How does a protein grip a surface that is oily in one spot and charged in the next? The site considered here, on a SinR family protein from the Rhizobium/Agrobacterium group, mixes exposed hydrophobic side chains with acidic and basic ones across helices, strands and loops. Covering it means displacing water, and any polar group that loses its water needs a new partner.

The target sequence is: MAVFLVMLECEKVESYNRARKRIQPLVNCKLSGTTWLVEFDGDASELQQHLQEIILQNDSLFIAALNHDWASINMHLARRWLTEKRPTGPV

The binder is a 116-residue nanobody, which starts as: QVQLQESGGGLVQAGGSLRLSCAASGNIRLIFYMGWYRQAPGKEREFVAGIIRGRPDSADSVKGRFTISRDNAKNTVYLQMNSLKPEDTAVYYCAADTEYPPHDYWGQGTQVTVSS

In silico complex, binder last:
């Protein structure tokens, strides 16, 4: 299992709702309306394939693997999620 | 941090109209999405209409009949429902999403009943 930063900009509400439904079963932490931390068993390309079926032509998707070298200011839920033992199952 | 208050539900005859309101209060500047969902008995909650970063959209099943709009001064979204059909009968929920956690706020729901 690796942790990824996932940035998704949806133009339409339907795309946004589908993306949320696709991310919801994964262990995740939503950072903003466009950004999640996602735990996934695979690489960034495999996570892209998992998500891109719901992505429309004008939507944007960016995925990067997160290693141990991160920092934050005022991101208390993300910091807790990254540093604490995460629950198994739906988030 | 964000509270949603729905109003405007009720009983209406087929072909009639209703206007639902959802007023948001609290830390409202964080809201980037507001929308309406509905749940009929024995069915899953489904999307009806929403506004994401000022862009309105609606489900295909209600396009042409339902219109979503927003009054930014009151931080309120409206769902104008026209040409109502018995299959529109459901509990309608207002939802909001924010730029920062906590995310995913829901109202308590308002019943819409369309009689034949």
């Amino acid at each position: 299992m690796a942790v990824f930063l996932v940035m998704l900009e949806c133009e339409k509400v339907e795309s946004y709702n589908r993306a949320r439904k696709r991310i919801q079963p994964l262990v995740n932490c939503k950072l903003s309306g466009t950004t999640w931390l996602v735990e996934f068993d695979g690489d960034a390309s495999e996570l892209q394939q998992h998500l891109q079926e719901i992505i429309l032509q004008n939507d944007s998707l960016f995925i990067a693997a997160l290693n141990h070298d991160w920092a934050s200011i005022n991101m208390h839920l993300a910091r807790r999620w990254l540093t604490e033992k995460r629950p198994t199952g739906p988030v | 941090q964000v509270q949603l208050q729905e109003s405007g539900g009720g009983l209406v005859q087929a072909g009639g109209s209703l206007r639902l309101s959802c007023a948001a209060s609290g830390n409202i500047r964080l809201i980037f999405y507001m929308g309406w969902y509905r749940q009929a008995p024995g069915k899953e909650r489904e999307f009806v209409a929403g506004i994401i970063r000022g862009r309105p959209d609606s489900a295909d099943s209600v396009k042409g009949r339902f219109t979503i709009s927003r009054d930014n001064a009151k931080n309120t979204v409206y769902l104008q429902m026209n040409s109502l059909k018995p299959e529109d009968t459901a509990v309608y929920y207002c939802a909001a999403d924010t730029e920062y956690p906590p995310h995913d706020y829901w109202g308590q729901g308002t019943q819409v009943t369309v009689s034949s």

Every structure and binding effect described here is computed, not measured. Residues are numbered sequentially along each chain, with no antibody numbering scheme. Each round mutates the best design so far, beginning with a nanobody that the modelling cannot place reliably on the target.

## Round 1: Asp57

What does changing the binder's aspartate 57 to serine do to binding? Predicted strength stays about the same. Removing this negative charge from the CDR2 loop leaves the nanobody's position as uncertain as before, so the starting design stays.

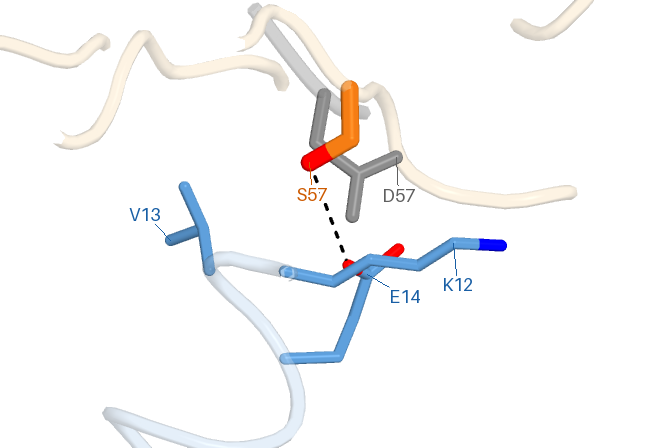
Aspartate 57 to serine near the target's Lys12, Val13 and Glu14, with the old side chain gray, the new one orange and target residues blue. Dashes in these pictures mark polar contacts in a single prediction; the text goes by what most predictions agree on, which may be fewer bonds.

## Round 2: Ile52

Does isoleucine 52 to phenylalanine gain affinity? Yes, predicted affinity improves. The nanobody now takes a definite position, with Phe52 in CDR2 resting against the target's Cys10, Glu11, Val13, Tyr16 and Thr34. A broad, flat ring probably covers this patch better than a shorter, branched side chain. Phe52 is carried forward.

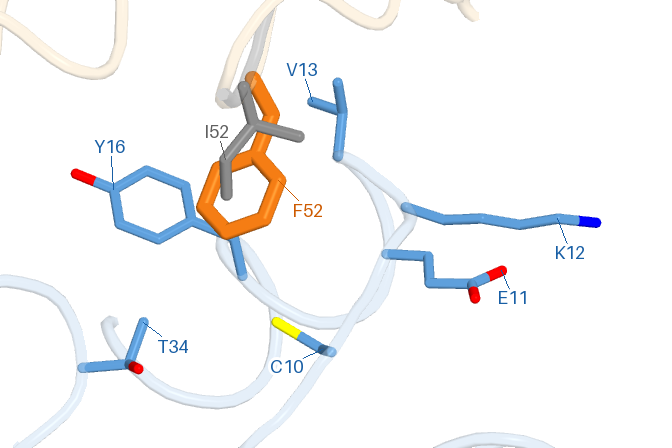
Isoleucine 52 to phenylalanine among the target's Cys10, Glu11, Val13, Tyr16 and Thr34.

## Round 3: Ser58

Does serine 58 to glutamine bind better than the best design so far? No, predicted affinity is about equal. Neither side chain makes lasting contact with the target from this CDR2 position, which may be why the extra length changes little. Serine stays.

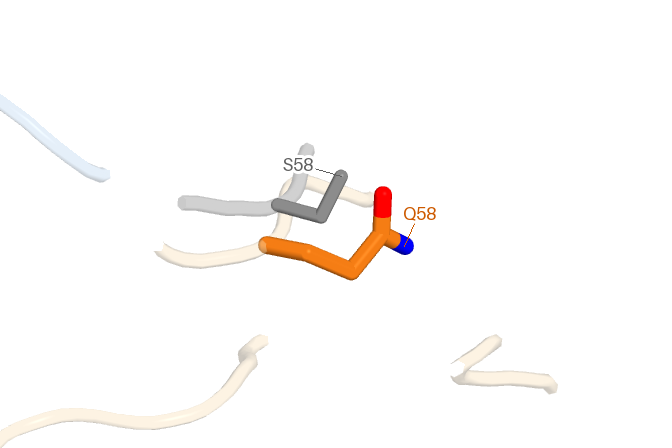
Serine 58 to glutamine, with no target residue close enough to draw.

## Round 4: Tyr33

Is tyrosine 33 to tryptophan harmful? Yes, predicted binding falls sharply. Tyr33, in CDR1, lies against the target's Val13 and Tyr16, while the tryptophan variant has no reliable binding position. Aromatic character alone seems insufficient, and the larger double ring may not fit.

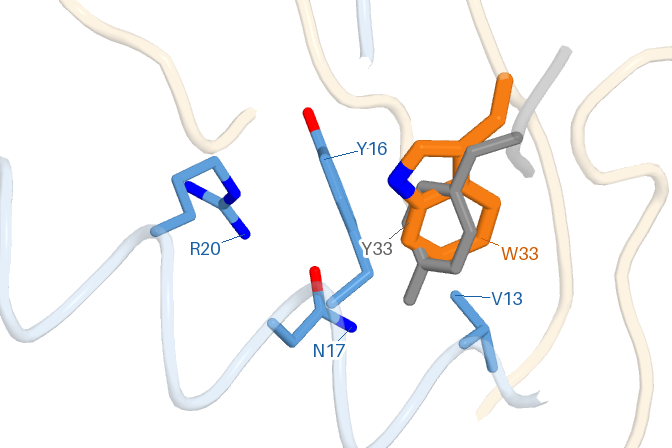
Tyrosine 33 to tryptophan beside the target's Val13, Tyr16, Asn17 and Arg20.

## Round 5: Asp57

How does aspartate 57 to tyrosine affect binding? Predicted strength decreases. The binder's Asp57 touches the target's Val13, and with tyrosine the placement becomes uncertain. A ring might seem a good neighbor for valine, but there may be room only for a short side chain. Aspartate stays.

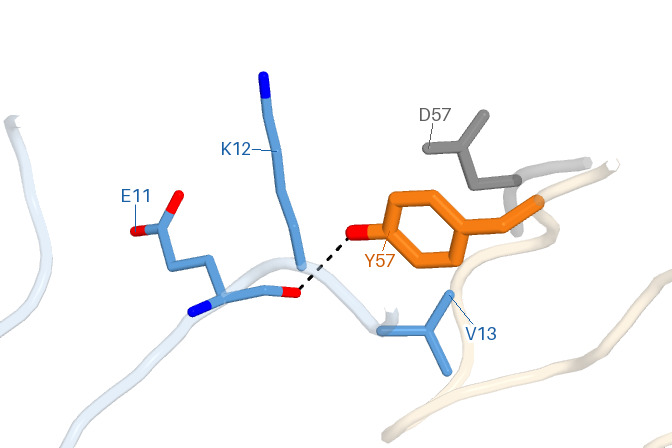
Aspartate 57 to tyrosine near the target's Glu11, Lys12 and Val13.

## Round 6: Tyr33

Does tyrosine 33 to glutamine raise affinity? No, predicted affinity drops steeply. The ring that met the target's Val13 and Tyr16 is gone, along with any dependable arrangement of the complex. Taken with the tryptophan result, this suggests the position needs a ring of about tyrosine's size.

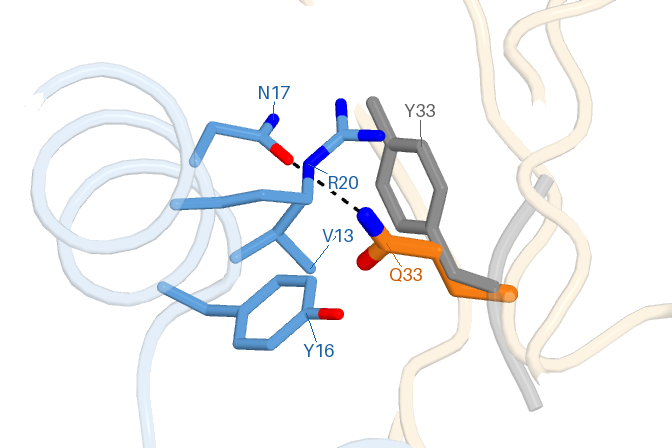
Tyrosine 33 to glutamine beside the target's Val13, Tyr16, Asn17 and Arg20.

## Round 7: Arg55

Does arginine 55 to glycine outdo the best design so far? No, predicted affinity is much poorer. Arg55 in CDR2 leans on the target's Glu11, and the glycine variant cannot be placed reliably. Glycine removes a positive charge near an acid and also loosens the backbone, and either could contribute.

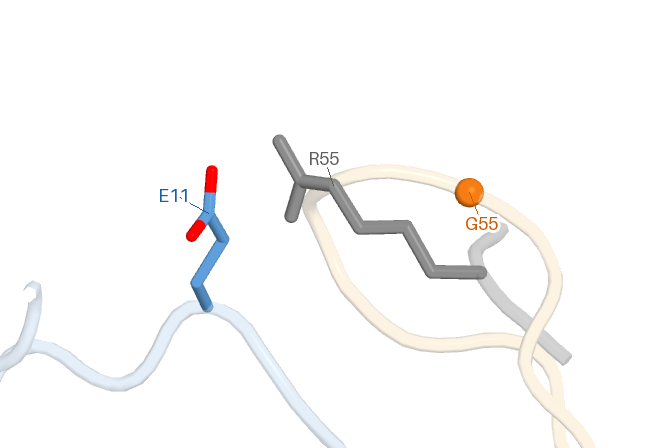
Arginine 55 to glycine next to the target's Glu11.

## Round 8: Phe52

Does phenylalanine 52 to glutamate hurt binding? Yes, the predicted damage is large, and the defined complex is lost. The mutation trades the ring covering the target's Val13 and Tyr16 for a charge that is costly to bury and could repel the target's Glu11.

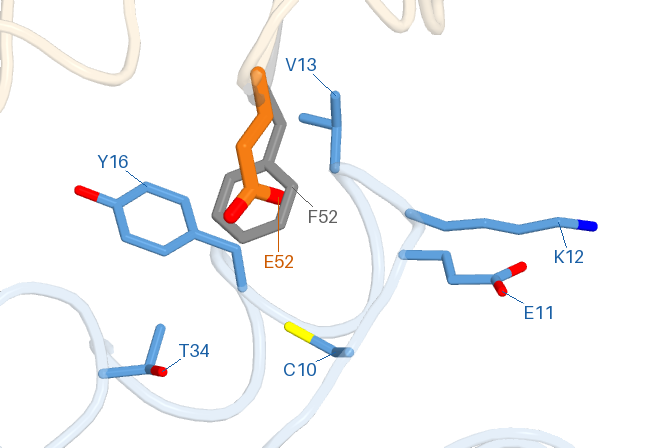
Phenylalanine 52 to glutamate, laid onto the earlier design's pose, among the target's Cys10, Glu11, Val13, Tyr16 and Thr34.

## Round 9: Tyr100

What effect does tyrosine 100 to lysine have? Predicted binding strengthens. Neither residue steadily touches the target from this CDR3 position, so the contacts do not explain the gain. Lys100 joins Phe52 in the best design so far.

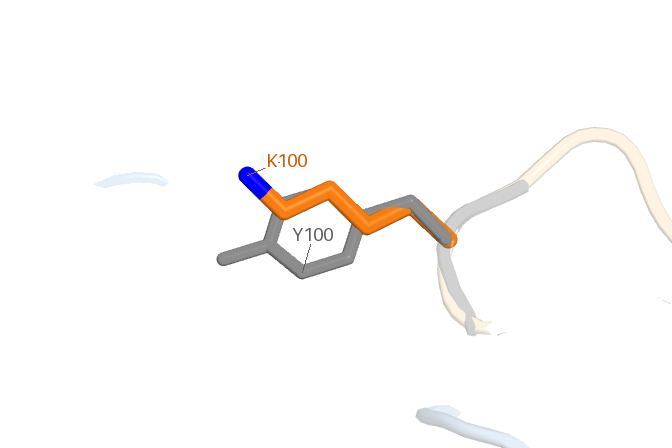
Tyrosine 100 to lysine, with no target residue close enough to draw.

## Round 10: Tyr33, Asp97 and Pro102

Do tyrosine 33 to tryptophan, aspartate 97 to leucine and proline 102 to glutamine together gain affinity? No, predicted affinity falls heavily, and no convincing complex remains. Asp97 in CDR3 had a salt bridge to the target's Lys30 and a hydrogen bond to its Tyr16, neither of which a leucine side chain can make. Tyr33 also touched Tyr16, while Pro102 had no steady partner. Tryptophan was damaging alone, so the loss cannot be pinned on leucine or glutamine.

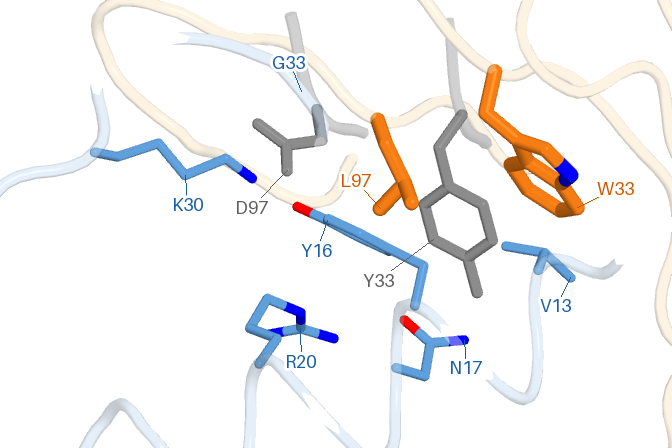
Aspartate 97 to leucine and tyrosine 33 to tryptophan near the target's Val13, Tyr16, Arg20 and Lys30.

## Round 11: Asp104

Does aspartate 104 to leucine improve on the best design so far? No, predicted affinity is poorer. Asp104 in CDR3 forms salt bridges with the target's Arg20 and Lys30, whereas leucine finds no lasting contact. Elsewhere, the binder's Tyr33 gains contact with Val13 and its Arg55 leaves Glu11. The lost charge pairing is the likeliest cost in this version of the loop.

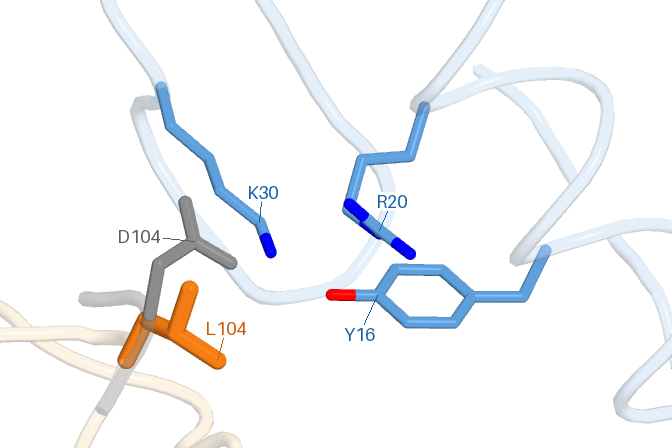
Aspartate 104 to leucine near the target's Tyr16, Arg20 and Lys30.

## Round 12: Phe32

Is phenylalanine 32 to threonine detrimental? Yes, predicted binding is far weaker. Phe32 in CDR1 sits against the target's Tyr16 and Gly33, and with threonine the nanobody has no clear position. A small polar side chain probably cannot replace that broad nonpolar contact.

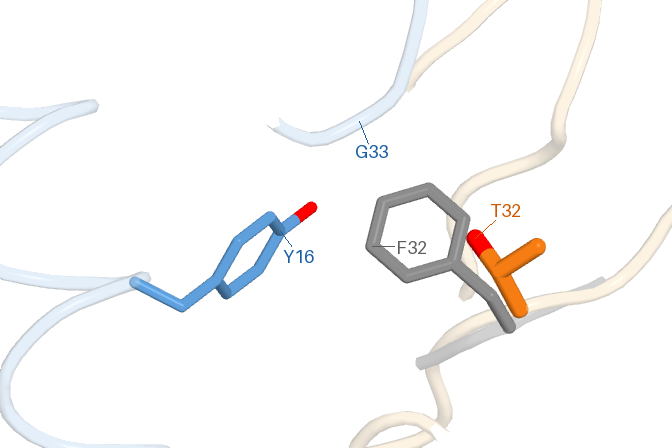
Phenylalanine 32 to threonine beside the target's Tyr16 and Gly33.

## Round 13: Pro102

What does proline 102 to glutamine do on its own? Predicted strength drops sharply, and the binding position becomes uncertain. Pro102 makes no steady target contact, so lost contacts offer no explanation. Proline restricts the backbone and may help shape this version of CDR3.

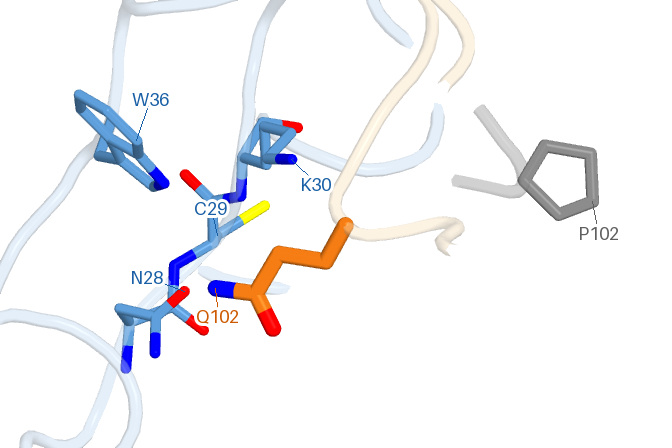
Proline 102 to glutamine, laid onto the earlier design's pose, near the target's Asn28, Cys29, Lys30 and Trp36.

## Round 14: Phe52

Is phenylalanine 52 to asparagine a gain in affinity? No, it is a large predicted loss. Without the ring against the target's Val13, Tyr16 and neighbors, the complex is again unresolved. Asparagine is neutral, so charge is probably not the whole problem with glutamate: both lack a broad nonpolar surface.

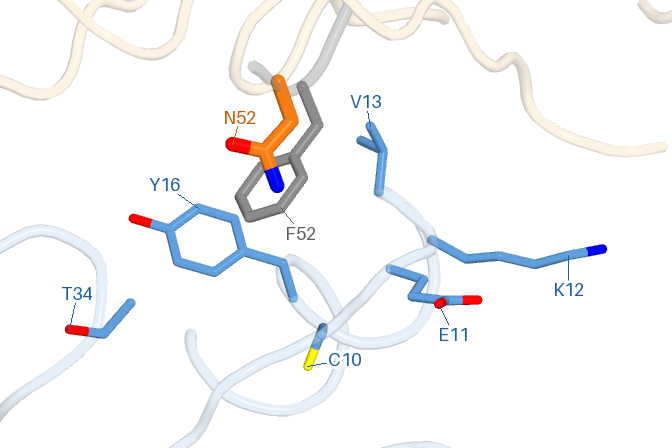
Phenylalanine 52 to asparagine among the target's Cys10, Glu11, Val13, Tyr16 and Thr34.

## Round 15: Pro101

Does proline 101 to glutamate bind more tightly than the best design so far? No, predicted affinity is lower. This CDR3 position trades contact with the target's Leu77 for a backbone hydrogen bond to its Lys30. The binder's His103 also loses its contact with Lys30, including a hydrogen bond to that residue's backbone. The new bond apparently does not repay these losses.

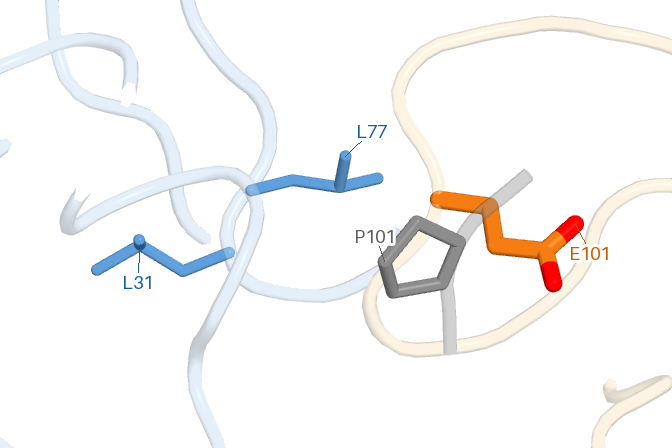
Proline 101 to glutamate near the target's Leu31 and Leu77.

## Round 16: Pro101, Pro102 and Asp104

Is it harmful to combine proline 101 to aspartate, proline 102 to glutamine and aspartate 104 to leucine? No, predicted binding improves greatly, and all three are carried forward.

Asp101 gives up proline's contact with the target's Leu77 and makes a backbone hydrogen bond to Lys30. Gln102, at a position with no steady partner before, now nestles against Cys29, Lys30 and Leu77 and hydrogen bonds to the Lys30 backbone. Leu104 rests on Arg20, replacing the salt bridges to Arg20 and Lys30.

Unmutated binder residues change partners too. His103 lets go of Lys30, Thr98 gains a backbone hydrogen bond to it, and Glu99 bonds to the target's Ser32 and, backbone to backbone, Gly33.

Gln102 and Leu104 each hurt alone, and Asp101 is never tried alone, so the credit belongs to the combination. Replacing both prolines plausibly lets CDR3 settle differently along the target's strand.

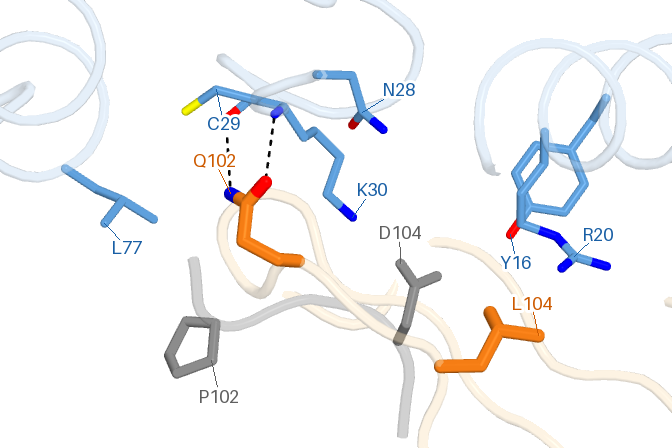
Aspartate 104 to leucine and proline 102 to glutamine near the target's Arg20, Cys29, Lys30 and Leu77.

## Round 17: Phe52

What happens when phenylalanine 52 returns to isoleucine? Predicted binding weakens. Isoleucine still touches the target's Val13 and Tyr16 but no longer reaches Cys10, Glu11 or Thr34, and the binder's Glu99 loses its hydrogen bond to Ser32. The ring's wider coverage seems to matter even with the new CDR3, so Phe52 stays.

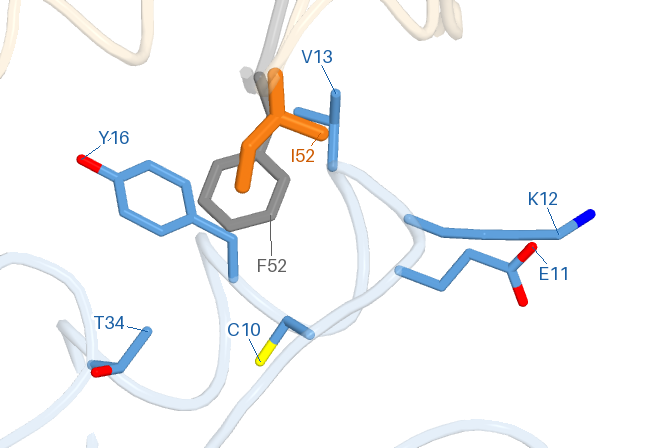
Phenylalanine 52 to isoleucine among the target's Cys10, Glu11, Val13, Tyr16 and Thr34.

## Round 18: Phe52, Asp97 and His103

Do phenylalanine 52 to isoleucine, aspartate 97 to leucine and histidine 103 to aspartate together raise affinity? No, predicted affinity falls. Ile52 again reaches only the target's Val13 and Tyr16. Leu97 touches Tyr16 and Arg20 but gives up aspartate's hydrogen bond and salt bridge, while Asp103 finds a hydrogen bond to Gln24 where histidine had no steady partner.

Elsewhere, the binder gains contacts with Lys12, Glu14 and Thr34, but its Tyr33, Arg55 and Glu99 lose theirs with Tyr16, Glu11 and Ser32, respectively. Ile52 is unfavorable alone, so the effects of the other two mutations remain unclear.

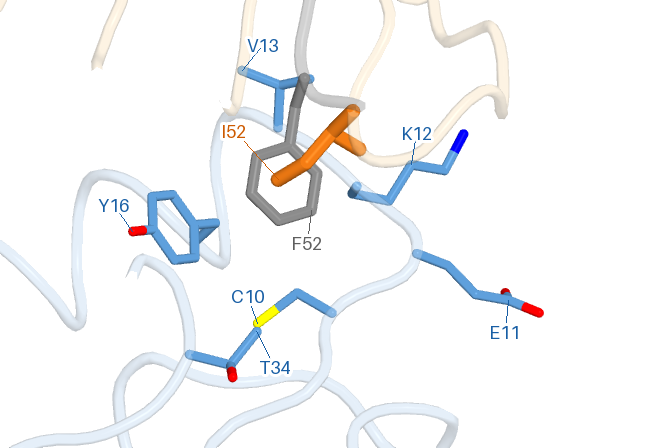
Phenylalanine 52 to isoleucine, one of this round's mutations, among the target's Cys10, Glu11, Val13, Tyr16 and Thr34.

## What this target wants

The best design overall comes from round 16 and carries Phe52, Lys100, Asp101, Gln102 and Leu104. It is predicted to bind far better than the start, with moderate confidence in the modelled interface.

Its sequence is: QVQLQESGGGLVQAGGSLRLSCAASGNIRLIFYMGWYRQAPGKEREFVAGIFRGRPDSADSVKGRFTISRDNAKNTVYLQMNSLKPEDTAVYYCAADTEKDQHLYWGQGTQVTVSS

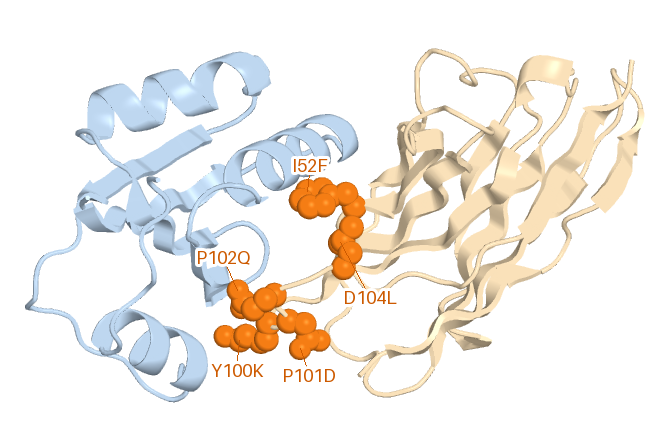
The final complex, with the target pale blue, the binder pale orange and side chains that differ from the start as orange spheres.

The predictions favor aromatic cover for the target's Val13 and Tyr16, supplied by the binder's Phe32, Tyr33 and Phe52. Around these rings, they favor keeping Arg55 beside the target's Glu11 and a short side chain at 57. The framework takes part too, with Phe47 against Val13 and Tyr37 hydrogen bonded to Asn17.

They also favor a CDR3 that hydrogen bonds along the target from Lys30 to Gly33, largely through backbone atoms. Asp101, Gln102 and Leu104 are favored as a set, alongside Lys100, which in the final model bonds to the backbone of the target's Leu31. Asp97 pairs with the target's Lys30 and Tyr16, though its value is never tested alone.

The predictions disfavor polar replacements for the rings at 32, 33 and 52, isoleucine at 52, bulkier rings at 33 or 57, and glycine at 55. They also argue against installing Gln102 or Leu104 singly, since each appears to depend on the loop around it.